A binder for this site on the Myb-like DNA-binding domain-containing protein of Hexamita inflata has to cover a long, chemically mixed surface. Leucines, isoleucines and aromatic rings offer greasy patches, while the glutamines and lysines among them need polar partners or access to water.

Target sequence: MSVSNIKVQYLEIKEGQEKLIQKLDLILRQLSPDEKQKNVLWTETEHAKFLELVNKFGKNKLSEIAKNIPSKNVQQVASHAQKFFLRLGGWVRKNVDMSRANASEQISQYLTQHGLKGEGLKQVIVSFSDY

The starting design was a 64-residue minibinder, two helices joined by a loop: PSLRERLREELEEIEEEFKEIDKKFLKFREENKGNPDVFGMIVELSINTQIIKALMEEVRELLQ

In silico complex, binder last:
Amino acid sequence: MSVSNIKVQYLEIKEGQEKLIQKLDLILRQLSPDEKQKNVLWTETEHAKFLELVNKFGKNKLSEIAKNIPSKNVQQVASHAQKFFLRLGGWVRKNVDMSRANASEQISQYLTQHGLKGEGLKQVIVSFSDY
Amino acid sequence: PSLRERLREELEEIEEEFKEIDKKFLKFREENKGNPDVFGMIVELSINTQIIKALMEEVRELLQ
């Protein structure tokens, strides 16, 4: 499989996933059409709470996380999670040579530096093990 | 059809589309397993899969 074919397949999958996220966001907006616009910015305190909840519940429990951040709805939490985890994945892609023996330790150190521990750290590392 | 019924049908369509996209992702991951050049792409696509699953669960709970 050529490198350009790999990029084509990747972009096709990514675009399909992004379309589904957008469709789901639109449905969620229809189910809650009259809520006042919540503050879309994330303060350091709100981000710290997001990380605490990810570490407690795991990254896949966005509705539970949103229930515990009164200033945010589930769509805002999902968007924040996508941006945060994509940035972490981008760093790993750029900086970690998976053929090296220290790759797992390097990833773990980076994730811990960015506030993942306990269940949150475990779940992100498990995502790498499916690799 | 009522709004809730229409949204349930739309969720079912989204779930079918997700199955097809996820098949493509799983095949892409398997074909490129152990290739360090695509590791970051696989991590990114896996994160998106988890976000979609969480959003589908939230929509389903609201439509109960």

All structures and effects here came from comparing computer predictions, and none was measured. Each round made replacements in the parent sequence, meaning the best design up to that point.

## Round 1: Phe28Met, Arg29Asn, Glu58Val

The binder's Phe28 lay against target Ile6, Gln9, Tyr10 and Ile13, Arg29 grazed target Asp130, and Glu58 touched target Leu28 and Val74. The three replacements were evaluated together, and the predicted effect on binding was neutral. Methionine let go of Ile6 and valine of Leu28, while asparagine hydrogen-bonded to target Tyr131. Losses and gains may have cancelled, and the parent stayed.

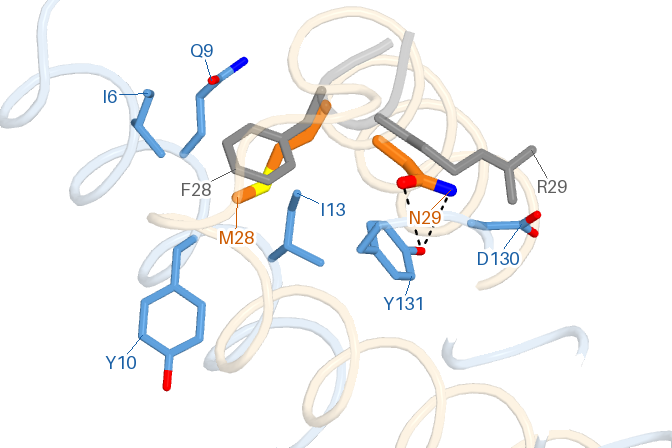
Phe28Met and Arg29Asn near target Ile6, Tyr10, Asp130 and Tyr131, with old side chains gray, new ones orange and target residues blue. In every panel, a dashed line is a polar contact in that particular model; the text counts only contacts that most of the models share.

## Round 2: Glu17Phe, Lys33Tyr

On the binder, Glu17 touched target Leu20 and formed a salt bridge with target Lys23, while Lys33 brushed target Tyr131. Predicted binding held steady, so neither replacement was kept. Phenylalanine retained Leu20 but gave up the charge pair, and tyrosine settled against Tyr131, perhaps compensating.

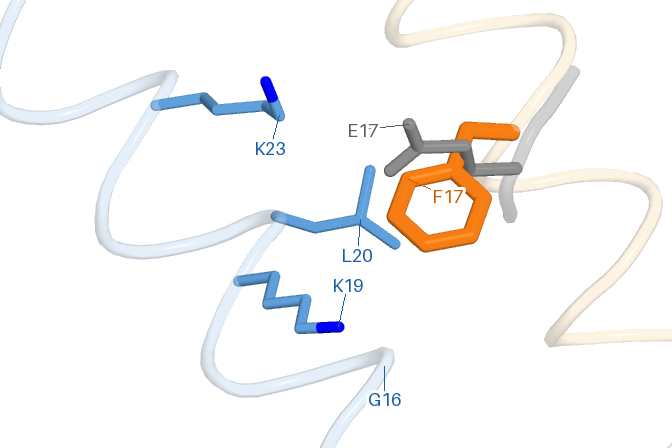
Glu17Phe beside target Leu20 and Lys23.

## Round 3: Leu7Glu, Glu10His, Ser46Asn

The binder's Leu7 met target Ile27, Gln30 and Leu31. Its Glu10 also met Ile27, and Ser46 had no consistent partner. For this variant, modelled binding probably persisted unchanged, and the parent remained. The new glutamate and histidine touched only Ile27, and asparagine skimmed target Ser127. This end of the first helix seemed to tolerate reduced packing.

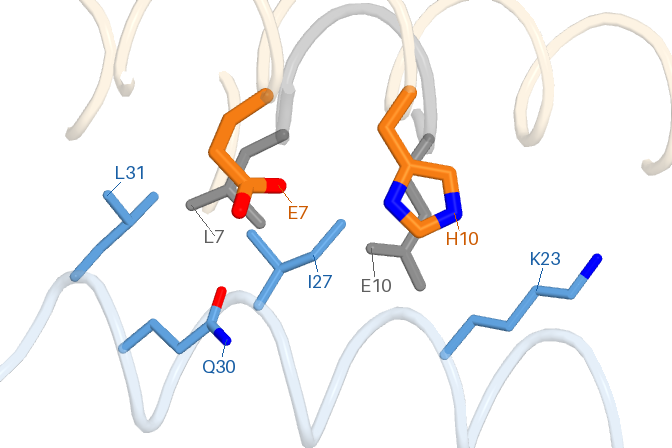
Leu7Glu and Glu10His near target Ile27, Gln30 and Leu31.

## Round 4: Val38Ala

Val38, in the binder's loop, rested on target Ile6. With alanine, the predicted complex seemed just as tightly bound, and the parent was retained. The smaller side chain hardly reached Ile6, but binder Met41 now touched both it and target Lys7, possibly covering the loss.

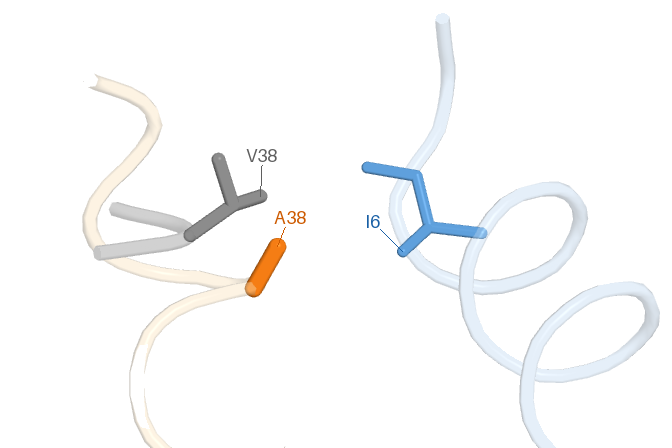
Val38Ala next to target Ile6.

## Round 5: Arg29Lys, Met56Tyr

The binder's Arg29 was only in glancing contact with target Asp130, and Met56 leaned on target Leu24. The computed call on binding was neutral, and the pair was set aside. Lysine stayed marginal to Asp130 and tyrosine took over Leu24, so the new side chains apparently did the same jobs.

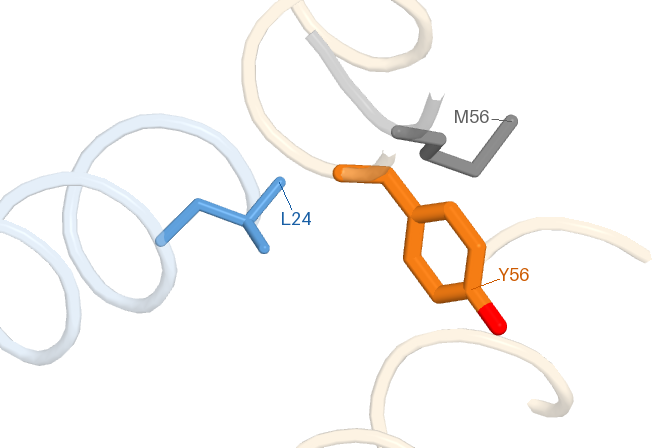
Met56Tyr against target Leu24.

## Round 6: Asn48Ile, Glu58Trp, Leu62Phe

Binder Asn48 hydrogen-bonded to target Gln17 and Gln82, Glu58 touched target Leu28 and Val74, and binder Leu62 met target Leu31. The predicted binding verdict was steady, leaving the parent in place. Both new rings spread farther, tryptophan reaching target Leu62, Ser63, Val77 and Ala78. Isoleucine added greasy contacts but could not hydrogen-bond to the glutamines, which may have offset the extra packing.

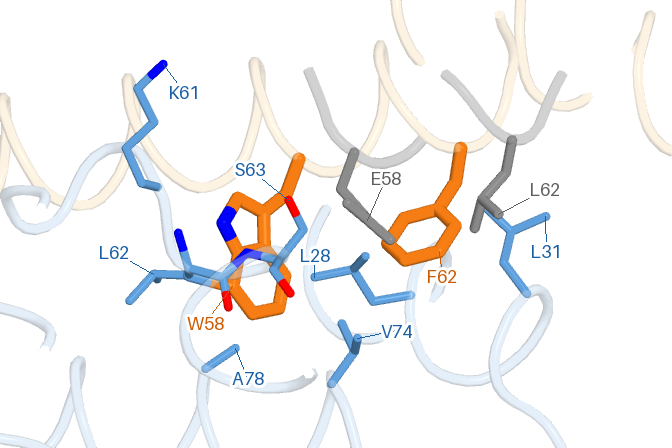
Glu58Trp and Leu62Phe among target Leu28, Leu31, Val74 and Ala78.

## Round 7: Leu7Pro, Glu31Gln, Val38Ala

In the parent, Leu7 touched target Ile27, Gln30 and Leu31, Glu31 touched target Met1, and Val38 touched target Ile6. Binding was expected to remain much the same, and nothing was carried forward. Proline held only Leu31, while glutamine and alanine made faint contacts. Proline usually disrupts helices, but may have mattered less this near the chain's start.

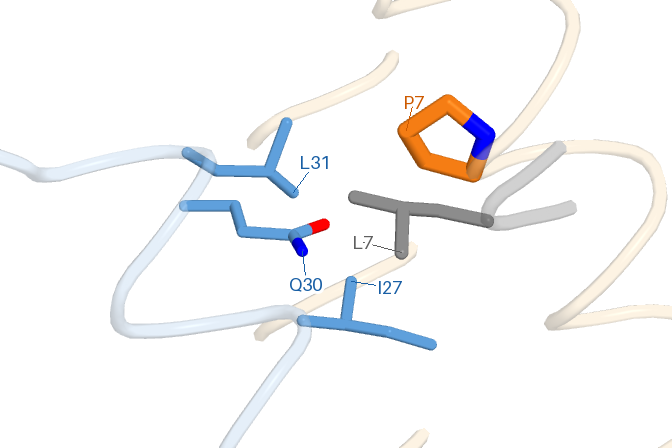
Leu7Pro near target Ile27, Gln30 and Leu31.

## Round 8: Met41Val, Glu61Gln

The binder's Met41 sat against target Tyr10, and Glu61 had no regular target contact. The modelled complex seemed no tighter or looser, so the parent stood. Valine still reached Tyr10, although binder Phe28 lost it, and glutamine found no partner. Methionine's length appeared dispensable.

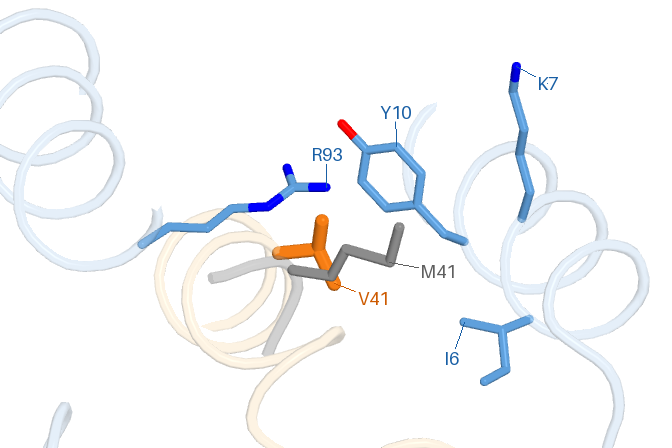
Met41Val with target Ile6, Lys7, Tyr10 and Arg93.

## Round 9: Phe28Tyr

Binder Phe28 covered target Ile6, Gln9, Tyr10 and Ile13. Adding a hydroxyl was predicted to be neutral for binding, and it was not adopted. Tyrosine kept those contacts and hydrogen-bonded to the backbone of Ile6. Such a bond can gain little when it merely replaces one to water.

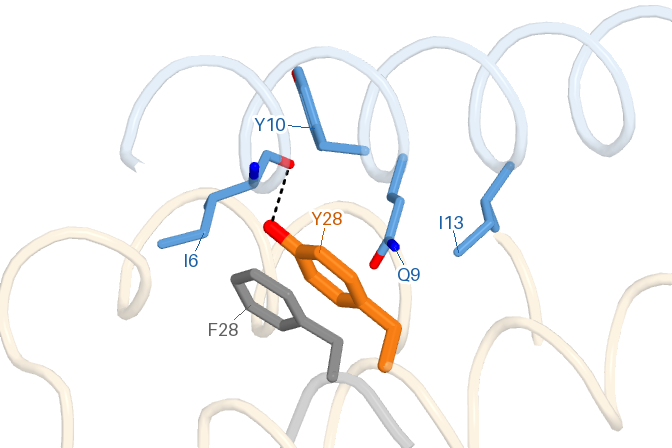
Phe28Tyr beside target Ile6, Gln9, Tyr10 and Ile13.

## Round 10: Met41Leu, Leu45Ala, Thr49Met

The binder's Met41 touched target Tyr10, Leu45 nestled among target Tyr10, Ile13, Lys14 and Gln17, and Thr49 hydrogen-bonded to that glutamine. Computed binding stayed level, and the parent continued. Leucine kept Tyr10, alanine retained only a backbone hydrogen bond to Gln17, and methionine lay against Gln17. The contacts did not explain why losing so much packing cost so little.

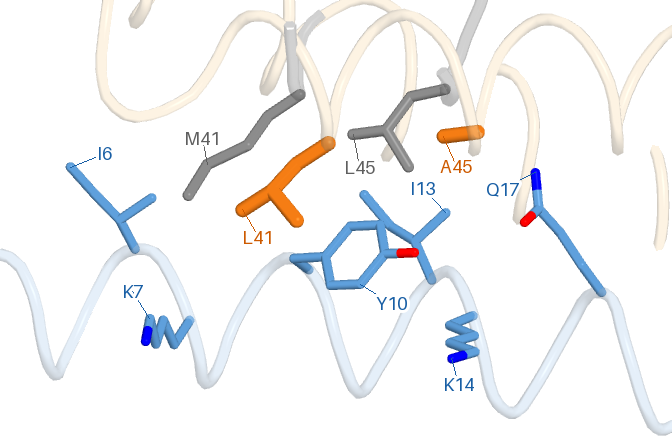
Leu45Ala and Met41Leu near target Tyr10, Ile13, Lys14 and Gln17.

## Round 11: Ile14Leu, Phe39Trp

Binder Ile14 contacted target Leu20, Lys23 and Leu24, while Phe39 sat among target Val92, Met98, Phe128 and Tyr131. Predicted binding probably went unchanged, and neither replacement was retained. Both new residues preserved their partners, with tryptophan adding target Arg93. The original hydrophobic side chains were presumably adequate.

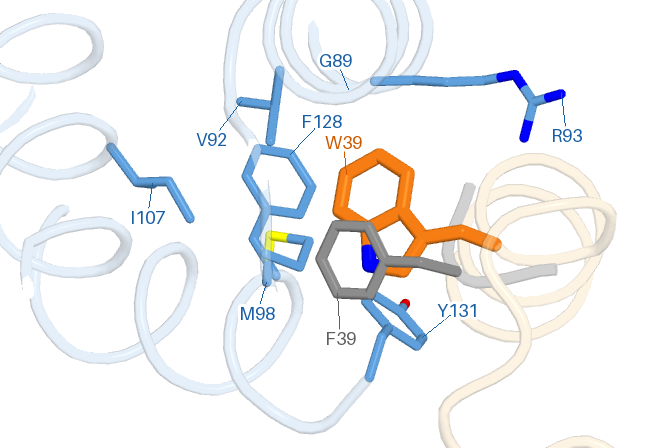
Phe39Trp among target Val92, Arg93, Met98, Phe128 and Tyr131.

## Round 12: Glu10Pro, Ile21Val

The binder's Glu10 rested against target Ile27, and Ile21 against target Gly16 and Leu20. In the prediction, the complex seemed about as firmly held, so the parent stayed. Proline nearly lost Ile27, but valine kept both partners, suggesting that a shorter branched side chain sufficed there.

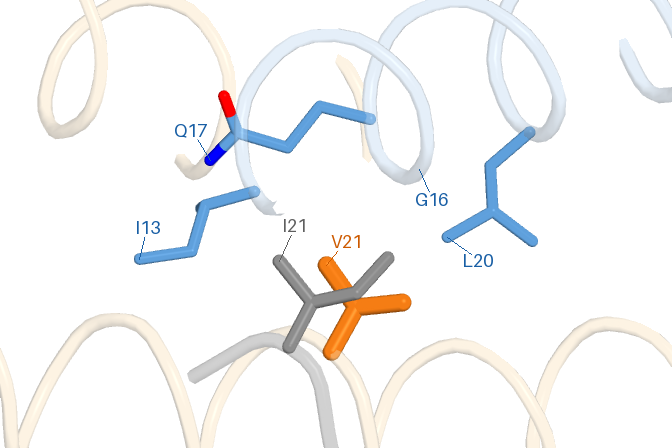
Ile21Val facing target Gly16 and Leu20.

## Round 13: Lys24Phe, Met41Val

Binder Lys24 touched target Ile13, and Met41 touched target Tyr10. The predicted effect on binding came out neutral, and the pair was dropped. Phenylalanine extended to target Gln9 and Glu12, while valine kept Tyr10. Those added partners were polar, perhaps offering a ring little reward.

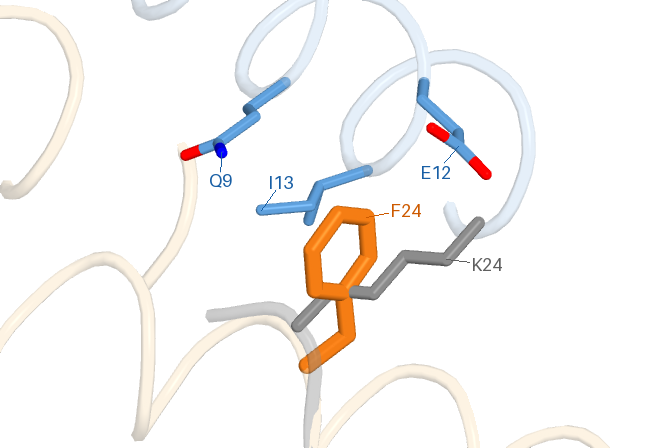
Lys24Phe beside target Gln9, Glu12 and Ile13.

## Round 14: Gly34Ser

Gly34, in the binder's loop, just skimmed target Tyr131. The modelled binding verdict was steady, and glycine remained. Serine made no lasting target contact, consistent with a position at the fringe of the interface.

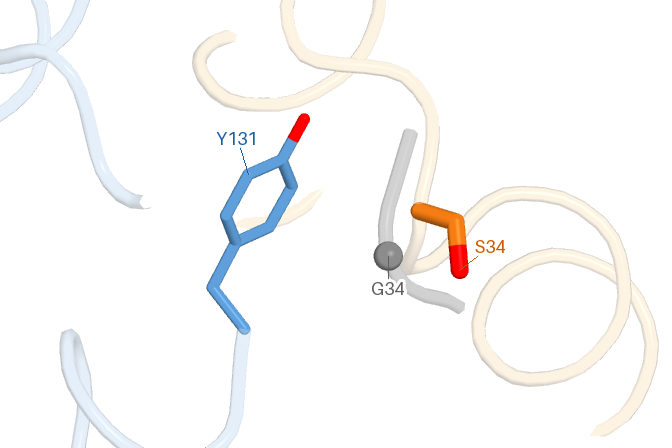
Gly34Ser near target Tyr131.

## Round 15: Arg29Lys, Thr49Ser, Glu58Tyr

The binder's Arg29 grazed target Asp130, Thr49 hydrogen-bonded to target Gln17, and Glu58 lay against target Leu28 and Val74. For this variant, predicted binding improved, and it became the parent sequence.

Lysine formed a salt bridge with Asp130, serine lost the hydrogen bond, and tyrosine added target Ser63 to the existing contacts. Binder Gln50 also gained a hydrogen bond to target Lys59. An uncharged ring plausibly suited the greasy patch better than a carboxylate, but no single replacement could be credited. Both Lys29 and a ring at binder position 58 had appeared in neutral combinations before.

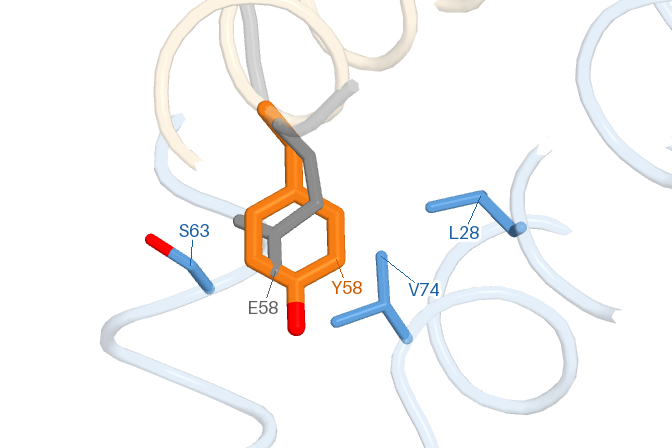
Glu58Tyr against target Leu28, Ser63 and Val74.

## Round 16: Met41Ile, Tyr58Arg

In the new parent, Met41 touched target Tyr10, and Tyr58 covered target Leu28, Ser63 and Val74. With both replaced, the predicted complex seemed more loosely bound, and the variant was discarded.

Isoleucine kept Tyr10. Arginine gained a salt bridge to target Glu35 but lost Ser63, and the bond from binder Gln50 to target Lys59 disappeared. Since valine and leucine had been tolerated at binder position 41, the likelier cause was returning a charge to the greasy patch, though this was not isolated.

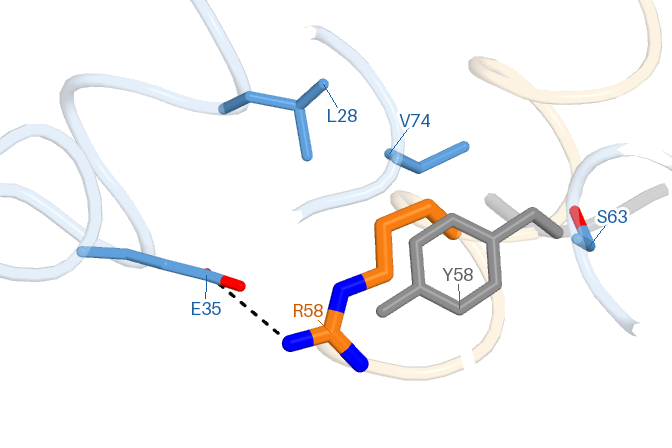
Tyr58Arg with target Leu28, Glu35, Ser63 and Val74.

## Round 17: Leu11Phe

Binder Leu11 fell almost short of target Leu24 and Ile27. Phenylalanine was evaluated alone, and the predicted effect on binding was favorable, so it joined the parent sequence. The ring made firm contact with Leu24, even as binder Leu7 lost Ile27 and binder Val59 lost Leu24. The larger side chain probably filled hydrophobic space that leucine had left open.

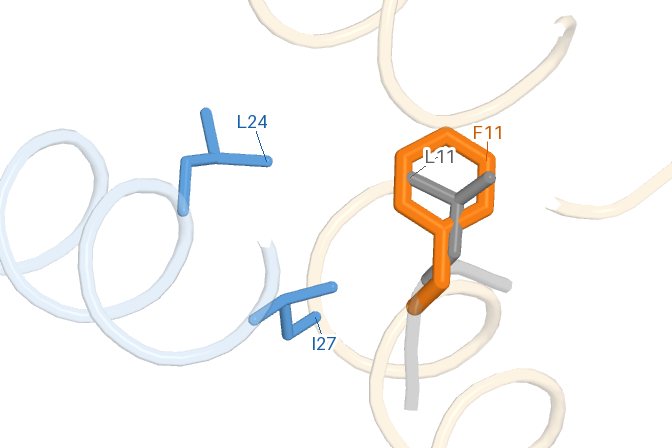
Leu11Phe facing target Leu24 and Ile27.

## Round 18: Val38Ala, Met41Glu

The binder's Val38 rested on target Ile6, and Met41 on target Tyr10. Computed binding improved, and both replacements were carried forward.

Alanine and glutamate kept those partners, while binder Glu31 regained target Met1 and binder Asp37 reached target Val3. Val38Ala alone had been neutral, hinting at a role for glutamate, but that was in an earlier parent. Target Arg93 nearby might have favored a negative charge, although no salt bridge appeared and the cause remained uncertain.

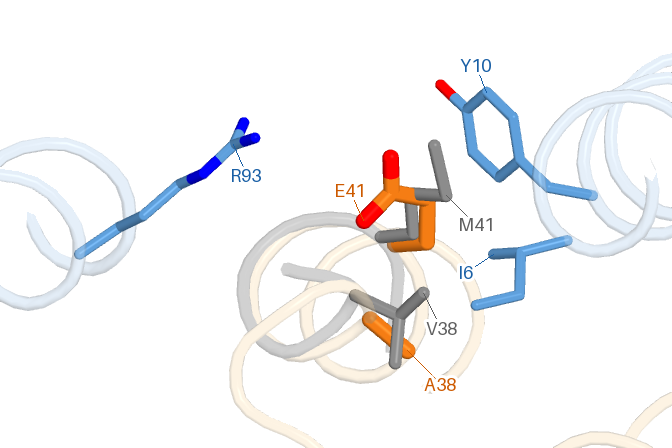
Met41Glu and Val38Ala near target Ile6, Tyr10 and Arg93.

## What the target wants

The best design combined Leu11Phe, Arg29Lys, Val38Ala, Met41Glu, Thr49Ser and Glu58Tyr. It was predicted to bind far better than the start, with a confidently modelled interface.

Final sequence: PSLRERLREEFEEIEEEFKEIDKKFLKFKEENKGNPDAFGEIVELSINSQIIKALMEYVRELLQ

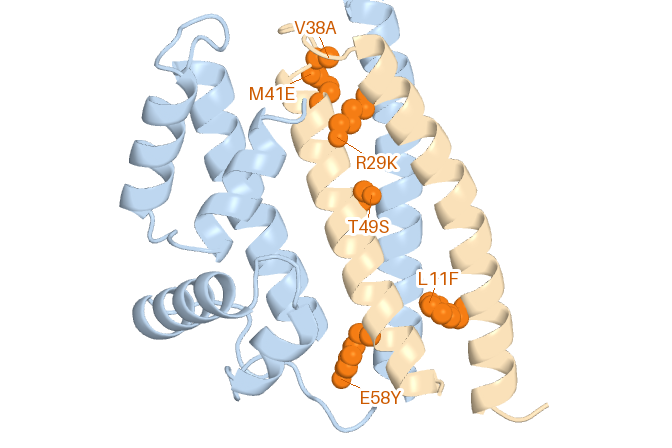
The final complex, with the target pale blue, the binder pale orange and side chains that differ from the start as orange spheres.

The predictions favored hydrophobic cover along the target's Leu20, Leu24, Ile27, Leu28 and Leu31, supplied by binder positions including 11, 14, 52, 55 and 59. Phenylalanine at 11 had the clearest individual support. Tyrosine at 58, over target Leu28 and Val74, belonged to a favored combination. At the other end, binder Phe28 covered target Ile6 and Ile13, and Phe39 met target Val92 and Tyr131.

Between these patches, the best model matched polar groups: binder Asn48 with target Gln17 and Gln82, and binder Glu44 with target Tyr10 and Lys14. It also paired binder Lys29 with target Asp130, and placed a small residue at binder position 38 alongside glutamate at 41.

The predictions argued tentatively against a charge at binder position 58, even one that formed a salt bridge. They also gave little reason to enlarge side chains already in good contact, or to add rings over polar partners.